Shaping a minibinder against parkin coregulated gene protein

A tyrosine stands out at this site on the target, parkin coregulated gene protein isoform X3 from Percomorphaceae: side chains from the first and third helices of a 67-residue minibinder gather around it. All structures and binding effects here are computed rather than measured, and they may be mistaken.

The target sequence: MLKRKTTTELKAEAFTVRAGMKNAVVDIERIDYHHYLPLFFEGLRETTHPYETLACQGVYDMLDHGGPKILPVIPLLVQPIREALNTRNHRVMCNMLKVLQRLVTSADGVGEALVPYYRNILPMFNIFKDKKSLDSESGDDVADLVKETLTVMEQHGGQNAFMHIKYMIPTYQSCTRN

The starting binder: MSEFKKKFDEIFEEFLEFLEEGKEPDSPFVKKMEKLKEEAKEANTEEGKRIFFALFSMMLRLYQRAR

Here is the predicted structure of the unmutated complex.
Amino acid sequence: MLKRKTTTELKAEAFTVRAGMKNAVVDIERIDYHHYLPLFFEGLRETTHPYETLACQGVYDMLDHGGPKILPVIPLLVQPIREALNTRNHRVMCNMLKVLQRLVTSADGVGEALVPYYRNILPMFNIFKDKKSLDSESGDDVADLVKETLTVMEQHGGQNAFMHIKYMIPTYQSCTRN
Amino acid sequence: MSEFKKKFDEIFEEFLEFLEEGKEPDSPFVKKMEKLKEEAKEANTEEGKRIFFALFSMMLRLYQRAR
Repeated sequence: MLKRKTTTELKAEAFTVRAGMKNAVVDIERIDYHHYLPLFFEGLRETTHPYETLACQGVYDMLDHGGPKILPVIPLLVQPIREALNTRNHRVMCNMLKVLQRLVTSADGVGEALVPYYRNILPMFNIFKDKKSLDSESGDDVADLVKETLTVMEQHGGQNAFMHIKYMIPTYQSCTRN
Repeated sequence: MSEFKKKFDEIFEEFLEFLEEGKEPDSPFVKKMEKLKEEAKEANTEEGKRIFFALFSMMLRLYQRAR
């Protein structure tokens, strides 16, 4: 039979595991964002459980904790974003659209830094903005997500964001400006 | 089903149990995750890459809960 541990020994053991977790697991504050953030964005093409959920979780965790480390990486994210959108897969599209909303809100200047790359990422928005297509598992509508994502991008893209969105998507109507 | 996939599935089920029950992962579980992550990286295959980043994501989440 295993020896029964005291309350003090149980607390000490739990603390040791928790400390070992911090030393043994990935310290998000020390991650090389130039290397890992683009690779995690590449993983957003996953469509099978549990890889889809874990890929999205990893991206959100990095965006939630990256702060100033995110802005310099933006040029490296453009190709993974474009490739995911070009899959034309509804689940990949919905997941990427949600990630884009989090990305532009993740740190100061990120939304503005994305504006020069709109010509690389917005063409697929045109294709899906008027398509009614529900994902049966999530209930997400790609067209609604496209409209929502464009609104968030304009709100965080600075003075020129509307003009650049309108150029790429002539039917776009600003919800923040007339 | 590959040996990597079988080991990963076991780890993922244990991970979910820790999350659902609010329990802290124990040291043997953490070592099992780290071992598989290193093996997946060394495999240098598409399946290995998938598993590496899946384990990486789980470890990020566990780190946050330990805070």

Every edit is to the binder. Each mutant is made from and compared with the reference, the best design so far, which at first is the starting binder.

Relative to the reference, would Arg50Gln be expected to raise or lower binding? Lower it, most likely. On the binder's third helix, Arg50 forms a salt bridge with target Glu46, hydrogen-bonds to target Thr48 and rests against that tyrosine, Tyr51. Glutamine still reaches Tyr51 and hydrogen-bonds to Glu46, but the charge pairing and the Thr48 bond disappear, which may explain the loss.

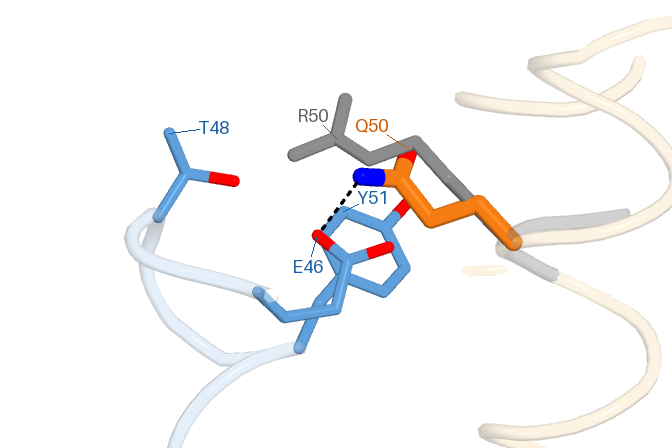
Arg50Gln with the old binder laid onto the new pose, showing the old side chain in gray, the new in orange and target Glu46, Thr48 and Tyr51 in blue. The close-ups each come from a single predicted structure, whose polar contacts are dashed; some don't hold up in repeat predictions, and the text doesn't count them.

Is predicted binding diminished in the Met59Phe mutant? Yes, it is. Methionine on the third helix lies against target Val26, whereas phenylalanine meets target Ala24 and the binder shifts. Contacts with target Lys22, Tyr36 and His49 lapse elsewhere, suggesting that the rigid ring fits only at its neighbours' expense.

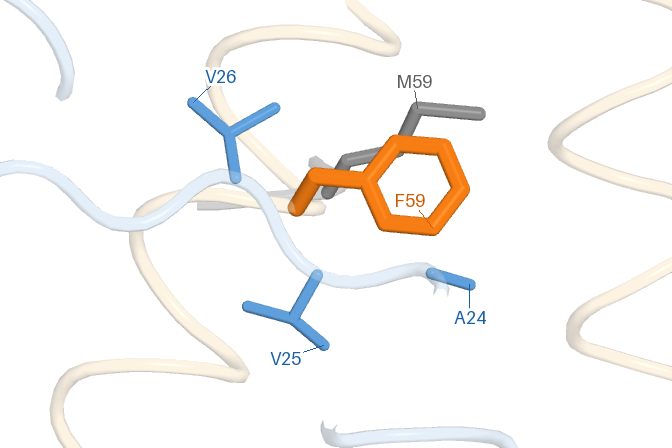
Met59Phe beside target Ala24, Val25 and Val26.

What is the predicted outcome of Leu60Lys? A large reduction in binding. Binder Leu60, also on the third helix, nestles against Val26 and Ile28 in a target loop. With lysine there, the binder cannot be placed reliably. Burying a charge among those nonpolar side chains is probably costly.

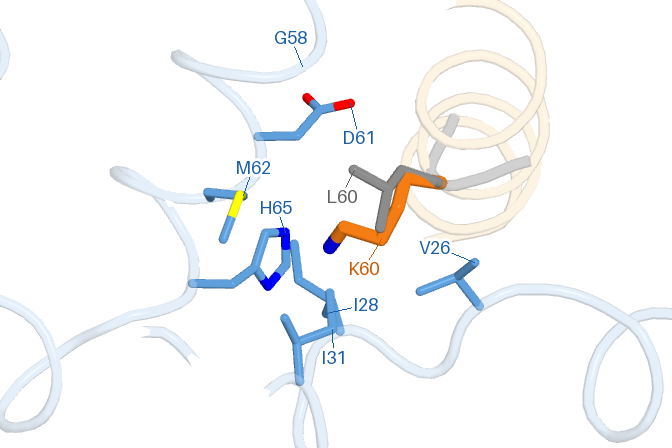
Leu60Lys laid onto the earlier pose, with target residues including Val26, Ile28 and Asp61.

With Lys49Arg, would the binder be expected to hold the target more firmly? No, about as firmly as before. Neither side chain makes a lasting target contact from this third-helix position, and the positive charge is preserved. The edit is not kept.

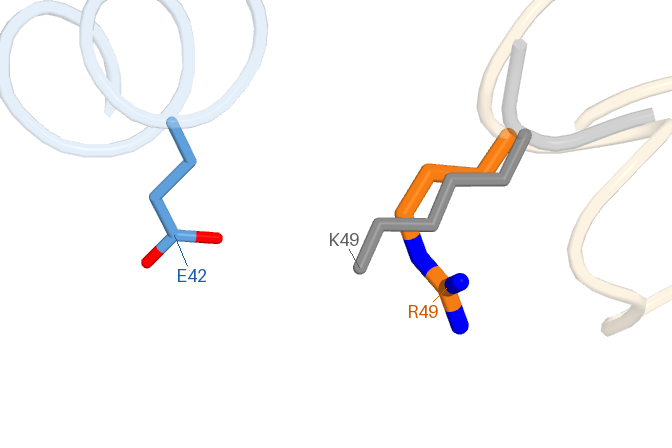
Lys49Arg near target Glu42.

Would Phe53Trp be expected to strengthen or weaken binding? Weaken it greatly. From the third helix, Phe53 sits against target Tyr36, Leu39 and Phe40. Tryptophan gives up Tyr36 and spreads to target Gly43, Glu46, Tyr51, Leu54 and Ala55. Its double ring may be too bulky for the space, so touching more residues need not mean fitting better.

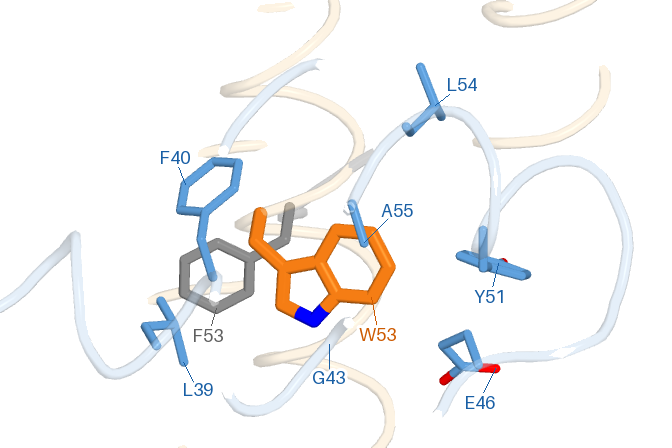
Phe53Trp among target residues including Leu39, Phe40, Gly43 and Leu54.

Does Arg50Glu diminish modelled binding? Yes, it does. Arginine's links to target Glu46, Thr48 and Tyr51 vanish, glutamate finds no steady partner, and the binder adopts a different pose. Replacing attraction to Glu46 with a like charge plausibly contributes.

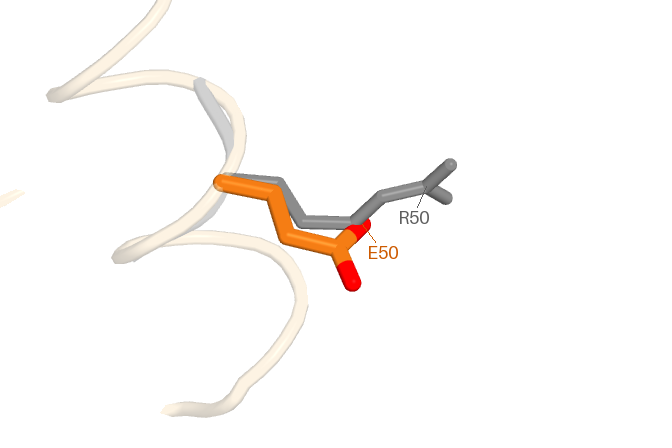
Arg50Glu with the old binder laid onto the new pose and no target residue close enough to draw.

What does Leu60Phe do to predicted binding? It reduces it sharply. The ring keeps leucine's contact with target Ile28 but leaves Val26 for target Ile31 and Met62. Since lysine also fares badly here, the position seems to need a suitable size and shape as well as a nonpolar side chain.

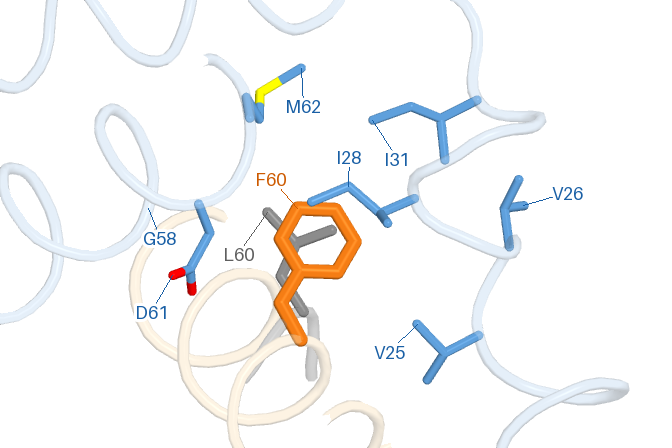
Leu60Phe with target residues including Val26, Ile28, Ile31 and Met62.

Given Lys41Arg, would the modelled binder hold on more firmly? Yes, more firmly, and this mutant becomes the reference. Neither lysine nor arginine steadily touches the target from this spot on the second helix. Binder Leu60 gains a contact with target Ile31, but the contacts offer no direct explanation for the improvement.

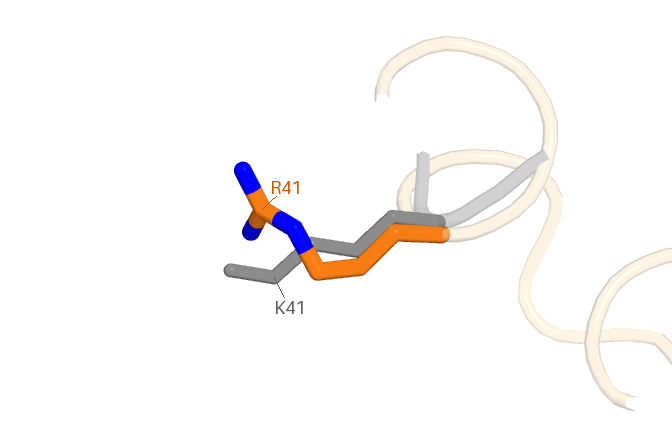
Lys41Arg, with no target residue near enough to show.

Against the new reference, is Arg50Val expected to raise or lower binding? Lower it, by a wide margin. Arginine pairs with target Glu46 and leans on target Tyr51, while the valine mutant yields no trustworthy pose. Valine is short, uncharged and less suited to helices, and any of these traits could matter.

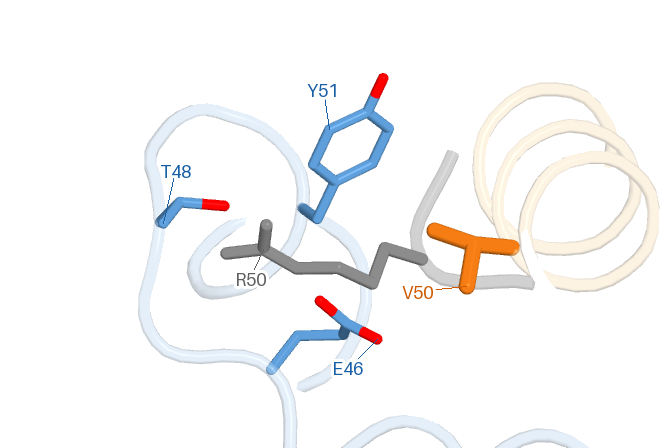
Arg50Val with target Glu46, Thr48 and Tyr51.

Is computed binding diminished in the Ala66Ser mutant? No, it is essentially unchanged. Near the end of the third helix, alanine has no regular partner, while serine's hydroxyl bonds to target Arg18. Such a bond may gain little over bonding to water, and the reference stands.

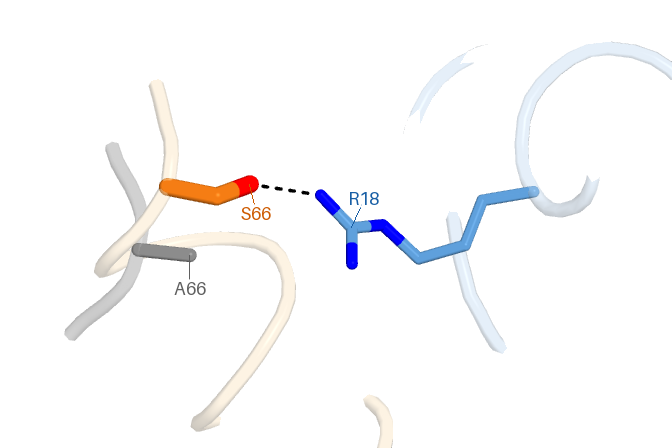
Ala66Ser beside target Arg18.

What is the predicted outcome of combining Lys5Tyr, Tyr63Met and Arg67His? No meaningful shift, so none is kept. On the first helix, the new tyrosine settles against target Tyr51, which lysine only grazes. On the third, methionine retains contact with target Val25 and Asp27 but loses Val26 and the hydrogen bond to Asp27. At the binder's tip, histidine forfeits a salt bridge with target Glu29. Gains and losses may cancel, though their shares cannot be separated.

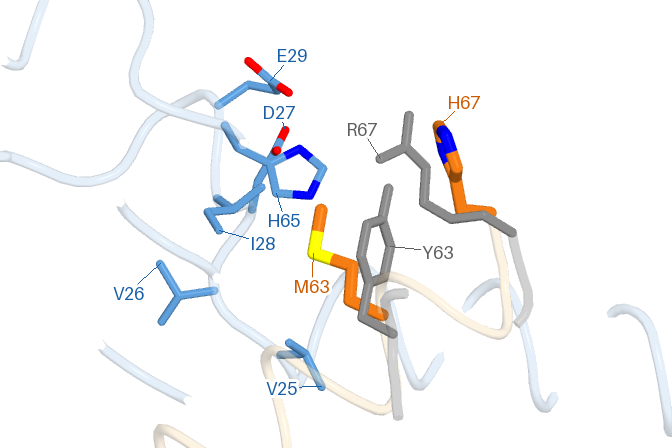
Tyr63Met and Arg67His with target residues including Val25, Asp27 and Glu29.

Would Phe53Met be expected to give a firmer hold? Yes, and the edit joins Lys41Arg in the reference. Methionine keeps target Leu39 and Phe40 and exchanges Tyr36 for Ala55. Nearby, binder Lys49 and Phe52 now reach Leu39, and binder Arg50 hydrogen-bonds to target Thr48. Set beside the tryptophan result, this suggests that a slim, flexible side chain lets the helix seat better.

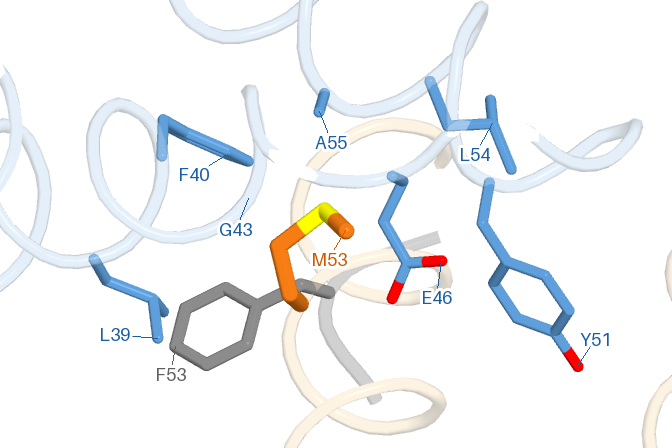
Phe53Met among target residues including Leu39, Phe40 and Ala55.

Would Phe12Tyr, Glu20Arg and Phe52Glu together raise or lower predicted binding? Raise it, most likely, and all three are carried forward. On the first helix, tyrosine keeps target Pro50 but loses His49 and Leu54, while position 20 has no stable contact before or after. On the third, glutamate preserves phenylalanine's contacts with target Tyr36 and Leu39 and adds a hydrogen bond to target His35. The pose shifts, and binder Lys37 and Arg41 bond to Tyr36 and His35 respectively. This polar network is a plausible cause, but no single edit can take the credit.

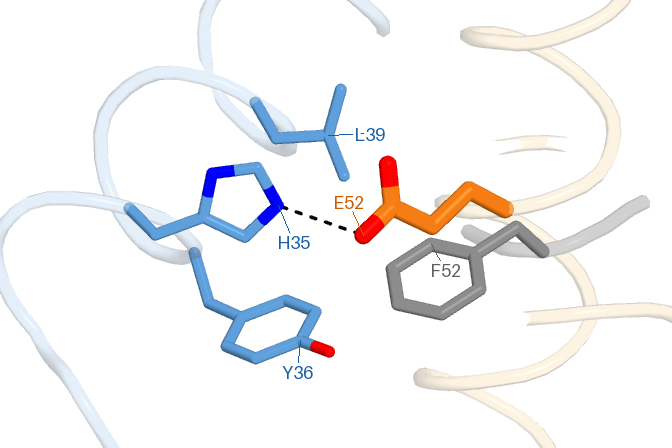
Phe52Glu with target His35, Tyr36 and Leu39.

Is modelled binding weakened by Met59Leu? No, it stays about level, and the reference keeps methionine. Leucine lacks methionine's contact with target Val26, and as the binder shifts, its Leu60 loses Val26 too. That contact therefore looks dispensable at position 59, and phenylalanine's earlier penalty more likely reflects its bulk or shape.

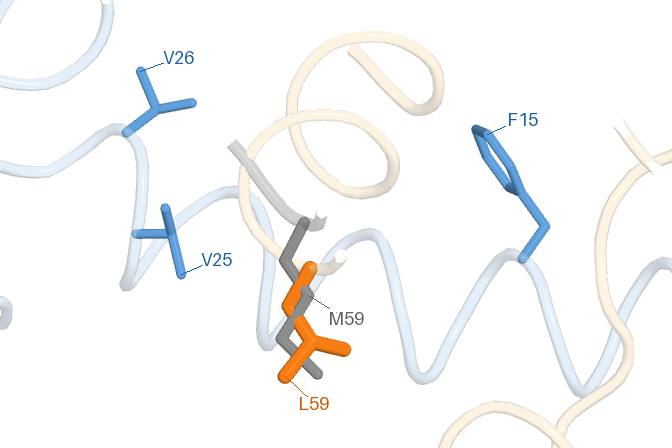
Met59Leu near target Phe15, Val25 and Val26.

What is the computed effect of Lys37Gly on binding? No appreciable change, so lysine stays. Glycine removes a hydrogen bond from the second helix to target Tyr36, while in the shifted pose binder Tyr12 picks up target Leu54. The bond is apparently either minor or compensated.

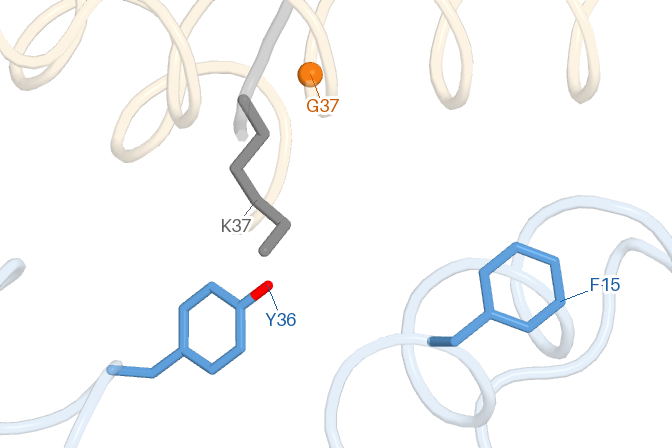
Lys37Gly near target Phe15 and Tyr36.

Carrying Arg50Glu, Phe56Thr and Tyr63Asp, would the binder be predicted to grip more firmly? No, about as firmly as before, and the reference is retained. Along the third helix, glutamate still touches target Glu46 and Tyr51 but puts a like charge in place of the salt bridge. Threonine keeps target Tyr36 and Phe40 while losing Val26 and Ile31. Aspartate lies on target Val25 and Val26, near the negative Asp27. The contacts do not explain why this is tolerated. Arg50Glu alone hurts the starting binder, so its cost seems to depend on the surrounding sequence and the pose, which shifts here.

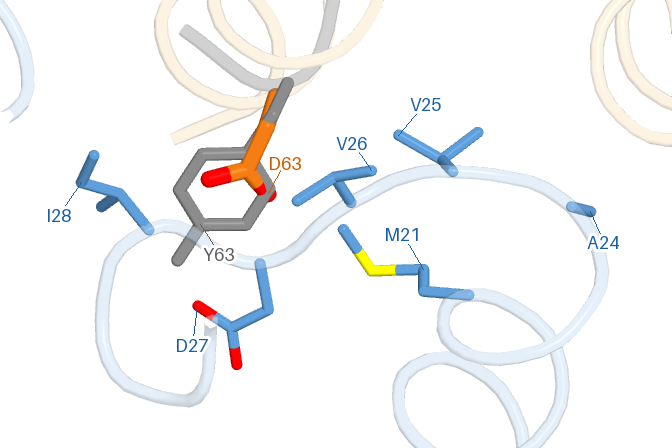
Tyr63Asp with target residues including Val25, Val26 and Asp27.

Relative to the reference, should Glu24Ala, Glu34Leu and Lys49Arg raise or lower predicted binding? Neither; they likely leave it unchanged and are not adopted. Alanine, in a binder loop, drops faint contacts with target Lys22 and Asn23. Leucine, on the second helix, removes a like charge near target Glu13 and touches target Ala24. Arginine reproduces what lysine does in this reference, resting on target Leu39 and pairing with target Glu42. Relieving an apparent repulsion brings no net gain in this combination.

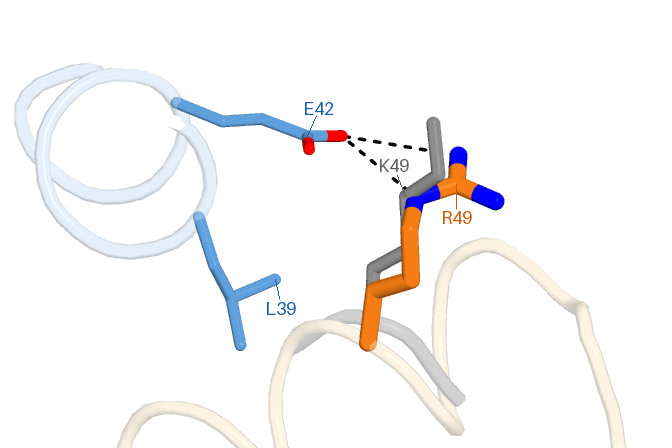
Lys49Arg with target Leu39 and Glu42.

The best design overall carries Phe12Tyr, Glu20Arg, Lys41Arg, Phe52Glu and Phe53Met. It is predicted to bind far better than the starting binder, and its interface is modelled with confidence.

Its sequence: MSEFKKKFDEIYEEFLEFLREGKEPDSPFVKKMEKLKEEAREANTEEGKRIEMALFSMMLRLYQRAR

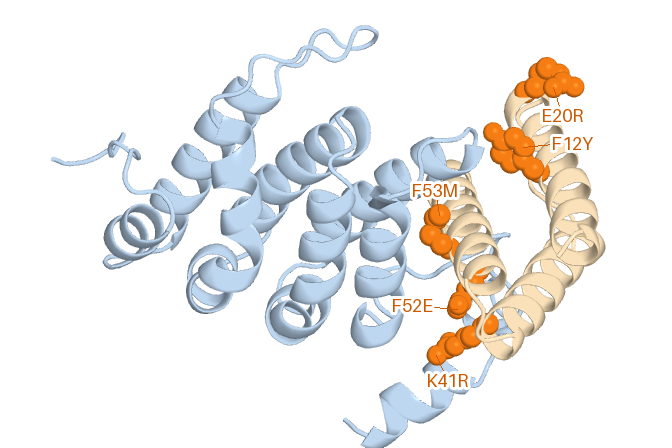
The whole final complex, with the target pale blue, the binder pale orange and side chains that differ from the start as orange spheres.

The predictions favor a binder whose third helix carries the interface with nonpolar side chains of moderate size. Methionine suits position 53, against target Leu39, Phe40, Leu54 and Ala55, and leucine suits position 60, against target Val26 and Phe40. Binder Phe8, Ile51 and Ala54 surround target Tyr51, though their importance is untested.

Around that core, the predictions favor arginine at binder position 50, paired with target Glu46, and arginine at 41. Glutamate at 52, which joins Arg41 at target His35, is supported only in company with binder Tyr12 and Arg20. Binder positions 37, 49 and 66 tolerate the replacements tried. The models argue against tryptophan at 53, lysine or phenylalanine at 60, phenylalanine at 59, and lone replacements of Arg50, especially valine.